# Side-chain swaps in a minibinder against a Varibaculum acetyltransferase

The target, ribosomal protein S18-alanine N-acetyltransferase from Varibaculum: MSSCVSLSLEDVPALLALEKACFGGEAFTDTQLRQLLSARYGLAMGIWEDSLLVGAALLEVLVPESELHSLAVLPGKRRRGLGAALLKSALSAARKRGATEMFLEVRRSNQAAIALYERAGFAALSVRRGYYSHPREDALVMRKRLASPSPGPIGVEITSP

The starting design, an 80-residue minibinder: SALLAALAAALAAPDADADVSRILAPTGPVYRSADGRFRMRRRPKRGGRWRIVVRVRDDDTWYRLTRDQGDRDVDIIPID

Predicted complex (target, then binder):
């Protein structure tokens, strides 16, 4: 997972461009990206080639769970292991924060992504009918159980005063 | 199972989207019950949409309930 770096609010223009290139009208919006990166639970990491953001992962970690919201690689940069590197980095970041599981959704027709997630230890849990649009398609809900960095740390539970 | 059924019905209600938007910020604060059996938050979904995610313990089993903005179907997954 060399070359994965954290992204911040100043990277939102690059993230938005990447999201639009990968997902078109179903891209996350500027507002959503800024909200994610401003939240304590939000994380983003990316791979840069020079000044171009060629891939990114967006996730939230709310102990004990985490969720992968996006794993995106520019169409011309795929099949070079960038998706696997981003996923490995996202899993590592979630573990470090104390998450014990990660959830995601994926189009049922996306065999390449499903294979990637299965190789990483995700398993299918459920089907969300008609979850995606353009085209309308079911989602597969997947989960990976994560090992904690240390057994039973007191700080893994988030509480309000 | 009475708690789980009640939560699913509340999440399926026509007013759930508006009520959640007034209570929960997009990504961030989490509503938690005092007894630790219940958490609810709003999470982003592609295309400018959001979803509700609930984690609840009922009859010694943890469940994850999800409902997308504008959708009345509630997905219920046992997670322990």
């Amino acid at each position: 997972m060399s070359s994965c770096v954290s992204l911040s609010l100043e990277d939102v223009p690059a993230l938005l461009a990447l999201e639009k290139a990968c997902f078109g009208g179903e891209a996350f919006t500027d507002t959503q990206l800024r909200q994610l990166l401003s939240a304590r639970y939000g994380l983003a990491m990316g791979i840069w080639e020079d000044s171009l953001l060629v891939g990114a992962a967006l996730l939230e970690v709310l102990v004990p769970e985490s969720e992968l919201h996006s794993l995106a690689v520019l169409p011309g940069k795929r099949r070079r292991g960038l998706g696997a590197a981003l996923l490995k980095s996202a899993l590592s970041a979630a573990r470090k924060r104390g998450a014990t599981e990660m959830f995601l959704e994926v189009r049922r027709s996306n065999q390449a992504a499903i294979a990637l997630y299965e190789r990483a230890g995700f398993a299918a849990l459920s089907v969300r009918r008609g979850y995606y649009s353009h085209p309308r398609e079911d989602a597969l809900v997947m989960r990976k159980r994560l090992a904690s960095p240390s057994p039973g740390p007191i700080g893994v539970e988030i509480t309000s005063p | 199972s009475a708690l789980l059924a009640a939560l699913a019905a509340a999440l399926a209600a026509p007013d759930a989207d508006a009520d959640v938007s007034r209570i929960l910020a997009p990504t961030g604060p989490v509503y938690r019950s005092a007894d630790g059996r219940f958490r609810m938050r709003r999470r982003p979904k592609r295309g400018g949409r959001w979803r509700i995610v609930v984690r609840v313990r009922d009859d010694d089993t943890w469940y994850r309930l999800t409902r997308d903005q504008g959708d009345r179907d509630v997905d219920i997954i046992p997670i322990d």

The site lay mostly along the target's strands and neighbouring loops. There the target presented acidic side chains (E60, E65, E67, E101, E105), basic ones (R128, R143), and nonpolar or aromatic surfaces (F28, L62, F103, L125, Y131). The binder faced them mainly with four strands and their loops.

All structures and outcomes here were computed, and none was measured. Each variant was made from the best design so far, called the reference, which at first was the starting design. Target residues are labelled as such; all others belong to the binder.

## 1. V30E+R55H

V30E+R55H was predicted to bind more loosely than the reference and was dropped. V30, in a loop, had rested against target L62, which glutamate only grazed. On strand 2, R55 had formed salt bridges with target E65 and E101, and the shorter, mostly neutral histidine formed none. R39 and R41 also lost contacts. Either swap could explain the decline.

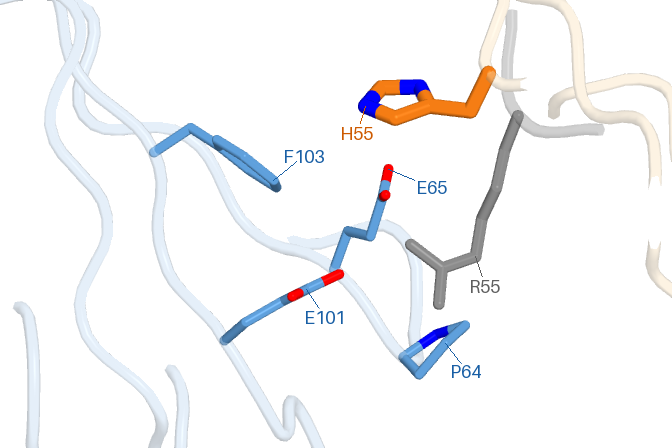
R55H is shown near target E65 and E101, with the old side chain gray, the new one orange and target residues blue. The close-ups each come from a single predicted structure, whose polar contacts are dashed; the text follows the consensus of the predictions, so the two can differ.

## 2. R39D+I79F

The modelled grip of R39D+I79F was looser than before, so the reference stayed. On strand 1, R39 had touched target L62, hydrogen-bonded to the backbone of target V63 and paired with target E65. Aspartate, short and negative, held no steady contact. In the terminal loop, F79 still met target F103 but lost the backbone hydrogen bond to target R143.

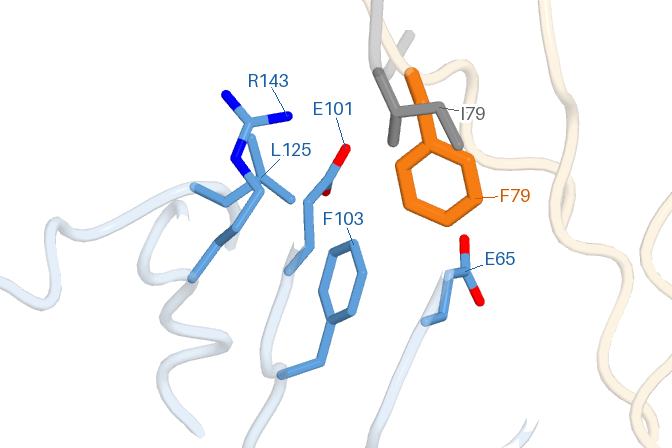
I79F is shown with target F103, L125 and R143.

## 3. R43F+R46M

The model suggested that R43F+R46M hindered recognition of the target, and it was set aside. On strand 1, phenylalanine lay against target E60 and E67 but could not replace arginine's salt bridge to the latter. In the following loop, M46 kept contact with target F28 while giving up target E19, F23, E26 and S70. Removing positive charge near acidic residues was a plausible cost.

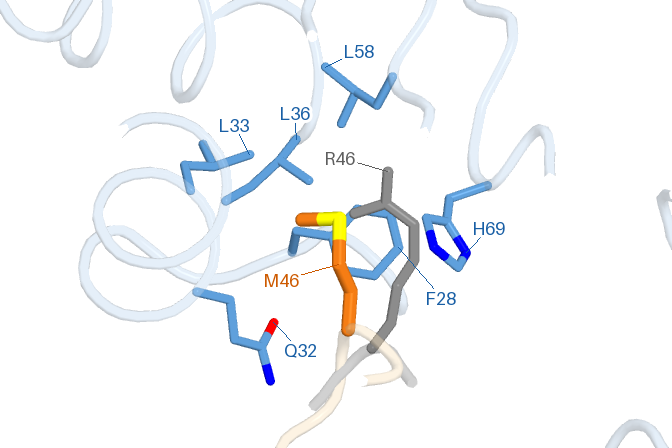
R46M is shown near target F28, Q32 and H69, with the old binder laid onto the new pose.

## 4. G28A+I77K

The computed verdict on G28A+I77K was that it destabilized binding, and neither swap was kept. Loop position 28 had little contact to lose. On strand 4, I77 had nestled against target L125 and S126, which lysine scarcely reached, and I79 also came away from target F103. This patch seemed to suit a branched nonpolar side chain better than a flexible charged one.

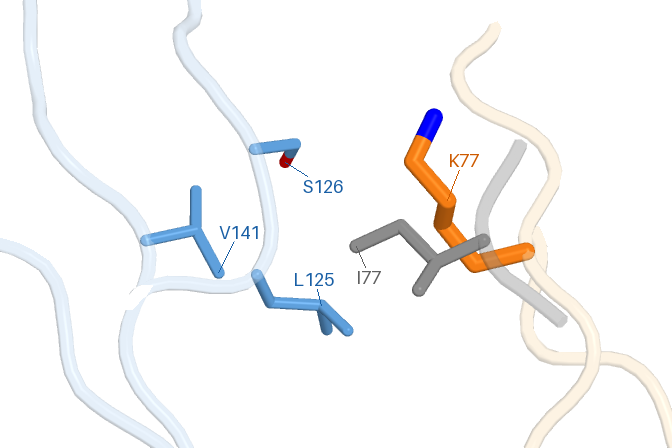
I77K is shown with target L125, S126 and V141.

## 5. R42K+T66E

Predicted affinity went up for R42K+T66E, which became the reference. Position 42 had no steady target contact before or after. On strand 3, T66's hydrogen bond to target R128 became a salt bridge with close side-chain contact, while D68 lost its own bridge to that arginine. The new pairing probably outweighed the drawback of placing a carboxylate near target E67 and E105.

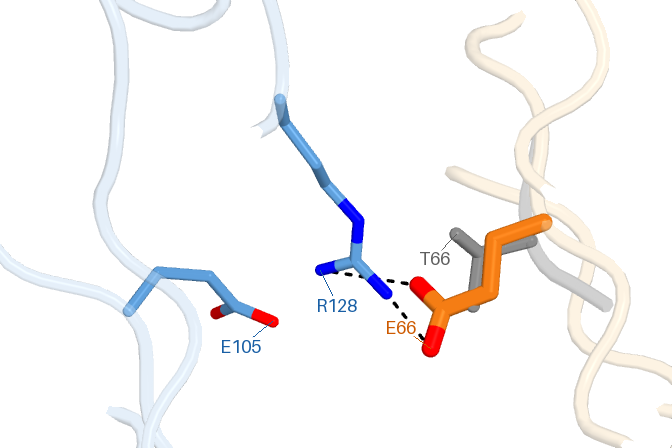
T66E is shown with target E105 and R128.

## 6. R43F+R51D

The prediction for R43F+R51D read as a large loss in affinity, and the reference stood. F43 touched target E67 and H69 but forfeited salt bridges to target E67 and E105. On strand 2, D51 turned a like-charge approach to target R128 into a salt bridge, yet brought negative charge near target E105. That acidic patch thus lost a partner and gained a repelling neighbour, a likely reason for the drop.

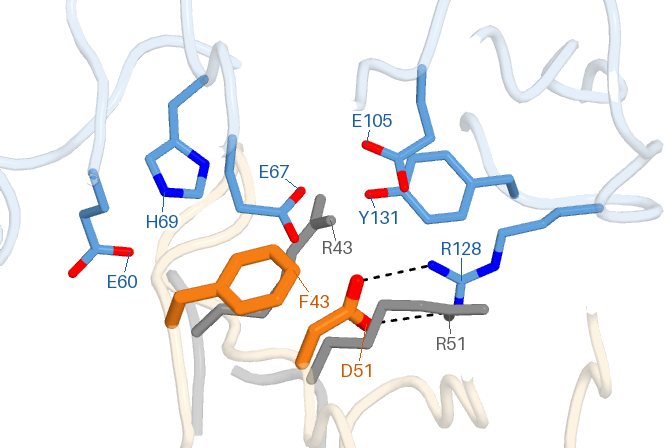
R43F+R51D is shown with target E67, H69, E105 and R128.

## 7. D19V+R43K

D19V+R43K was predicted to bind more tightly than the reference and replaced it. Position 19, on helix 2, made no steady target contact. K43 preserved arginine's salt bridges to target E67 and E105 and its contact with target H69, and now also lay against target E67. Lysine supplied the same charge with a smaller head group, but these modest differences did not clearly explain the gain.

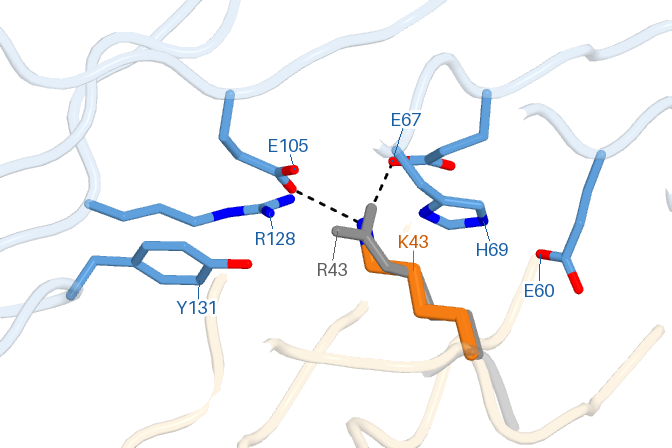
R43K is shown with target E67, H69 and E105.

## 8. R51V+D80N

The modelled grip of R51V+D80N was tighter than before, and both swaps were carried forward. R51 had pressed against target R128 and Y131, putting like charges together; the small, neutral valine only brushed them. D68 regained its salt bridge to target R128, and R41 exchanged target E60 for target E65. Terminal N80 kept the backbone hydrogen bond to target R145. Less positive crowding around target R128 was the likeliest explanation.

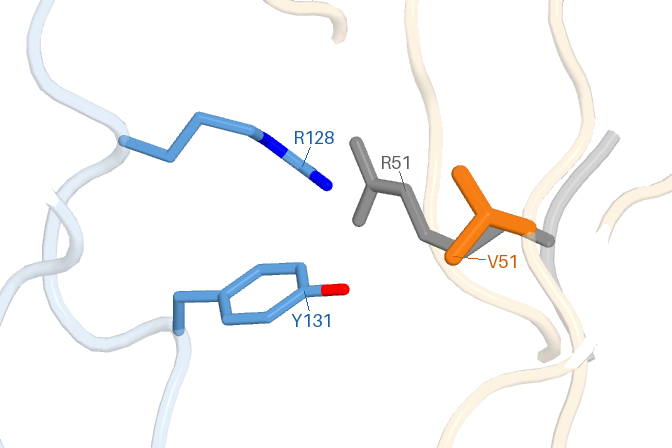
R51V is shown with target R128 and Y131.

## 9. V30I+R67F

The model suggested that V30I+R67F greatly hindered recognition, so it was discarded. I30 met target L62 as valine had, and position 67, on strand 3, remained marginal to target R128. These local contacts did not explain the result. Farther away, G47 and G48 lost backbone hydrogen bonds to target A27 and Q32, which may indicate an indirect disturbance.

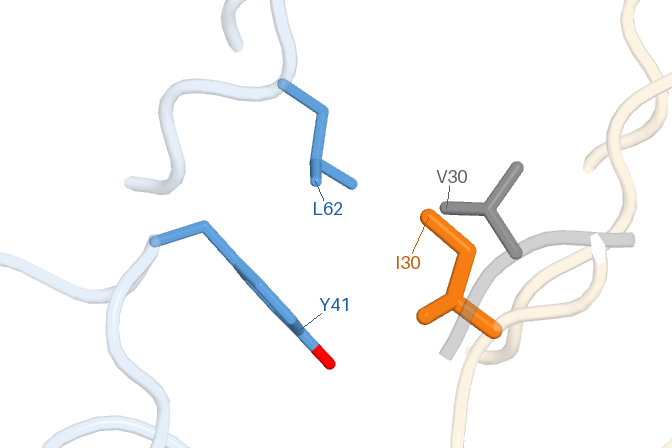
V30I is shown with target Y41 and L62.

## 10. R41H+D75H

R41H+D75H was computed to destabilize binding and was not kept. On strand 1, H41 stayed against target L62 and hydrogen-bonded to target E60, but arginine's salt bridges to target E65 and E67 vanished. On strand 4, H75 still touched target R128 without aspartate's salt bridge. Each swap removed charge pairing, which the new contacts apparently did not repay.

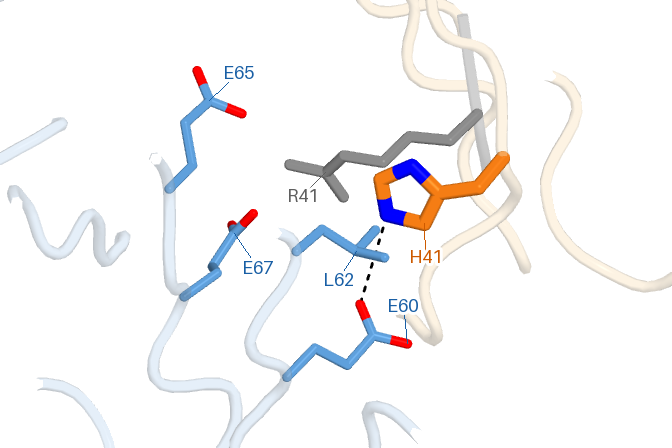
R41H is shown with target E60, L62, E65 and E67.

## 11. E66P+D75E

Predicted affinity fell sharply for E66P+D75E, leaving the reference unchanged. E66 and D75 had each paired with target R128. P66 made no steady contact, E75 merely skimmed target Y131, and the binder shifted on the target. Proline lacks the backbone NH used in strand pairing, so it may have distorted the sheet as well as removing a charge.

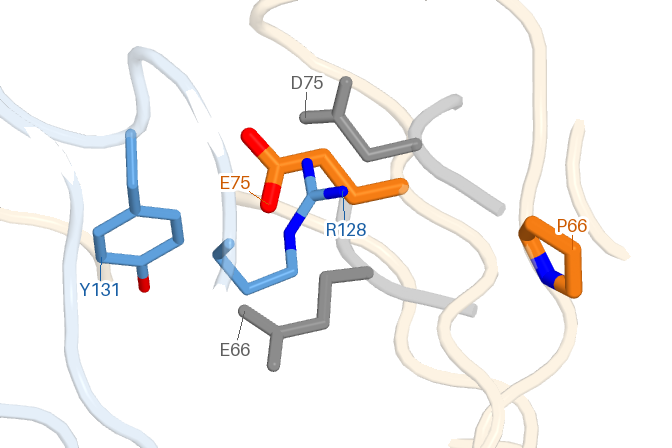
E66P+D75E is shown near target R128 and Y131, with the old binder laid onto the new pose.

## 12. K43H+P44E+R64Y+P78E

K43H+P44E+R64Y+P78E read as a large predicted loss in affinity and was dropped. H43 lacked lysine's salt bridges to target E67 and E105, and E44 lost proline's fit against target F28 and H69. On strand 3, Y64 retained target F103 but not the bridges to target E65 and E67. Position 78 had no steady contact. Every swap made the binder more negative, probably a poor match for this largely acidic site.

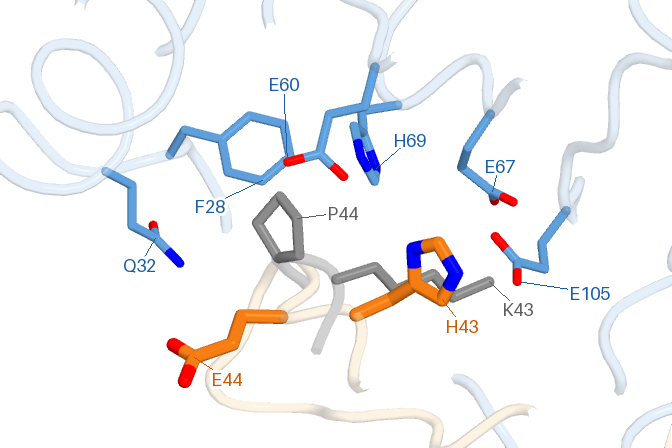
K43H+P44E is shown with target F28, E67, H69 and E105.

## 13. R46S+R49E

R46S+R49E was predicted to bind about on par with the reference, which was retained. S46 gave up much of arginine's network, including the salt bridge to target E19, but stayed against target F28 and hydrogen-bonded to the backbone of target E26. Position 49, on strand 2, bonded to target Q32 through its backbone, as glutamate could equally do. R46 therefore seemed less important than its contacts implied, unless R49E offset its loss.

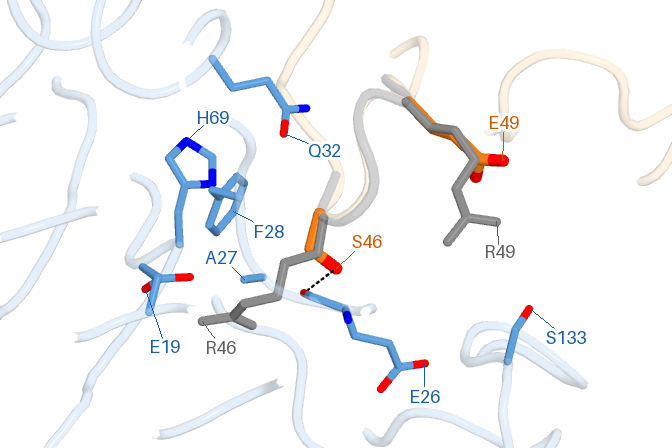
R46S+R49E is shown with target E19, E26, F28 and Q32.

## 14. R32I+I79V

The modelled grip of R32I+I79V was looser than before, and it was set aside. Loop residue R32 had only glanced against target V63, and isoleucine made no steady contact. V79 preserved the contacts with target F103 and R143. Valine offers less nonpolar surface than isoleucine, but the contacts gave no clear cause.

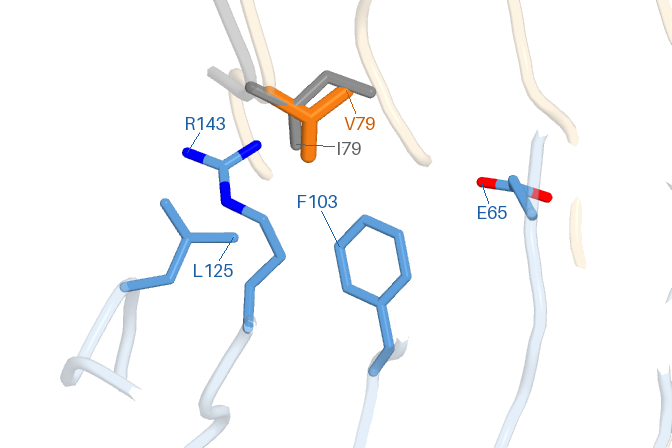
I79V is shown with target F103, L125 and R143.

## 15. P26R+P29G+R39M+D75H

The model suggested that P26R+P29G+R39M+D75H enhanced recognition, and it became the reference. Position 26, on helix 2, had no steady contact, and loop residue G29 largely released target Y41. M39 lay against target E65 in place of a salt bridge, while R32 took over hydrogen bonding to the backbone of target V63. H75 stayed against target R128, trading its salt bridge for a hydrogen bond to target S126.

No single swap could be credited. D75H had also appeared in variant 10 with the opposite outcome, so the accompanying swaps evidently mattered.

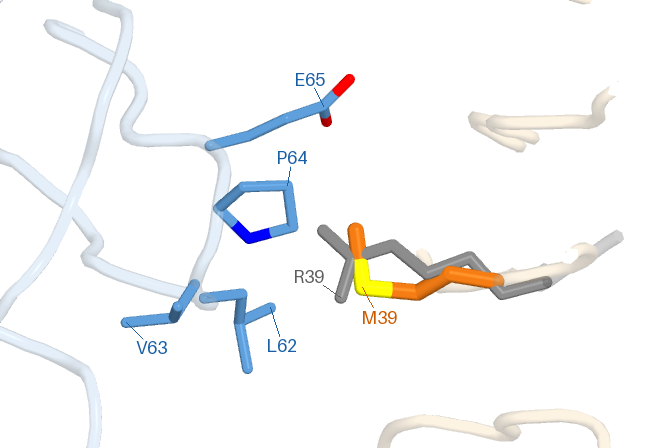
R39M is shown with target L62, V63, P64 and E65.

## 16. P44Y+R46I

The computed verdict on P44Y+R46I was that it destabilized binding, and the reference held. Y44 kept target F28 and H69 and reached target Q32, Q35 and L36. However, I46 retained only target E26, and R49 lost its backbone hydrogen bond to target Q32. The bulky ring or the branched isoleucine may have unsettled the loop despite the added contacts.

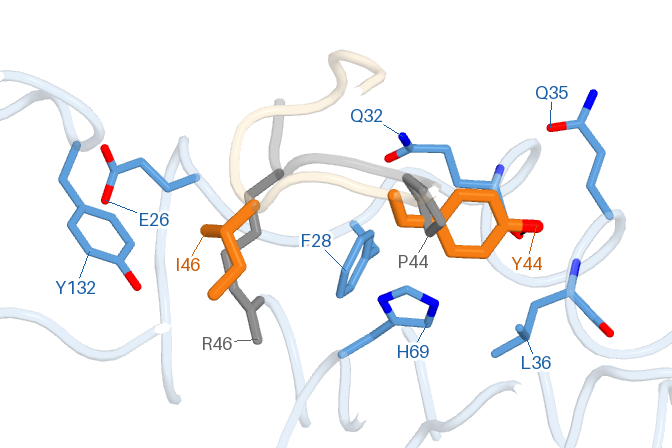
P44Y+R46I is shown with target E26, F28, Q32, Q35, L36 and H69.

## What this target wants from a binder

The best design was variant 15, predicted to bind far better than the start, with a confidently modelled interface. It carried D19V+P26R+P29G+R39M+R42K+R43K+R51V+T66E+D75H+D80N.

Its sequence: SALLAALAAALAAPDADAVVSRILARTGGVYRSADGRFMMRKKPKRGGRWVIVVRVRDDDTWYRLERDQGDRDVHIIPIN

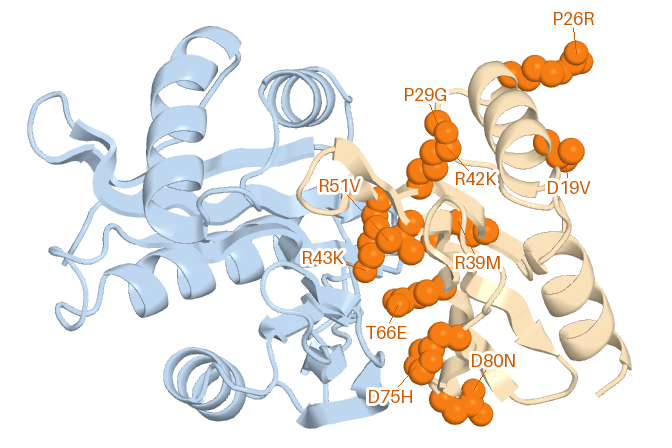
The final complex is shown with the target pale blue, the binder pale orange and side chains that differ from the start as orange spheres.

Because swaps always came in groups, preferences at single positions remain inferences. The predictions favored long, positive side chains at binder positions 41, 43, 55 and 64, facing target E65, E67, E101 and E105, with lysine at 43 in the best design. Around target R128 they favored glutamate at 66, supported by D68, and a small neutral residue at 51.

They also favored keeping the nonpolar fits: V30 against target L62, P44 against target F28 and H69, I77 against target L125, and I79 against target F103. Backbone hydrogen bonds from binder residues 45 and 47 to 49 held target A27 and Q32. Salt bridges at 39, 46 and 75 appeared replaceable in some combinations.

The predictions disfavored variants that put aromatic residues or histidine in place of the main basic side chains, charges at 30, 44 or 77, or proline at 66.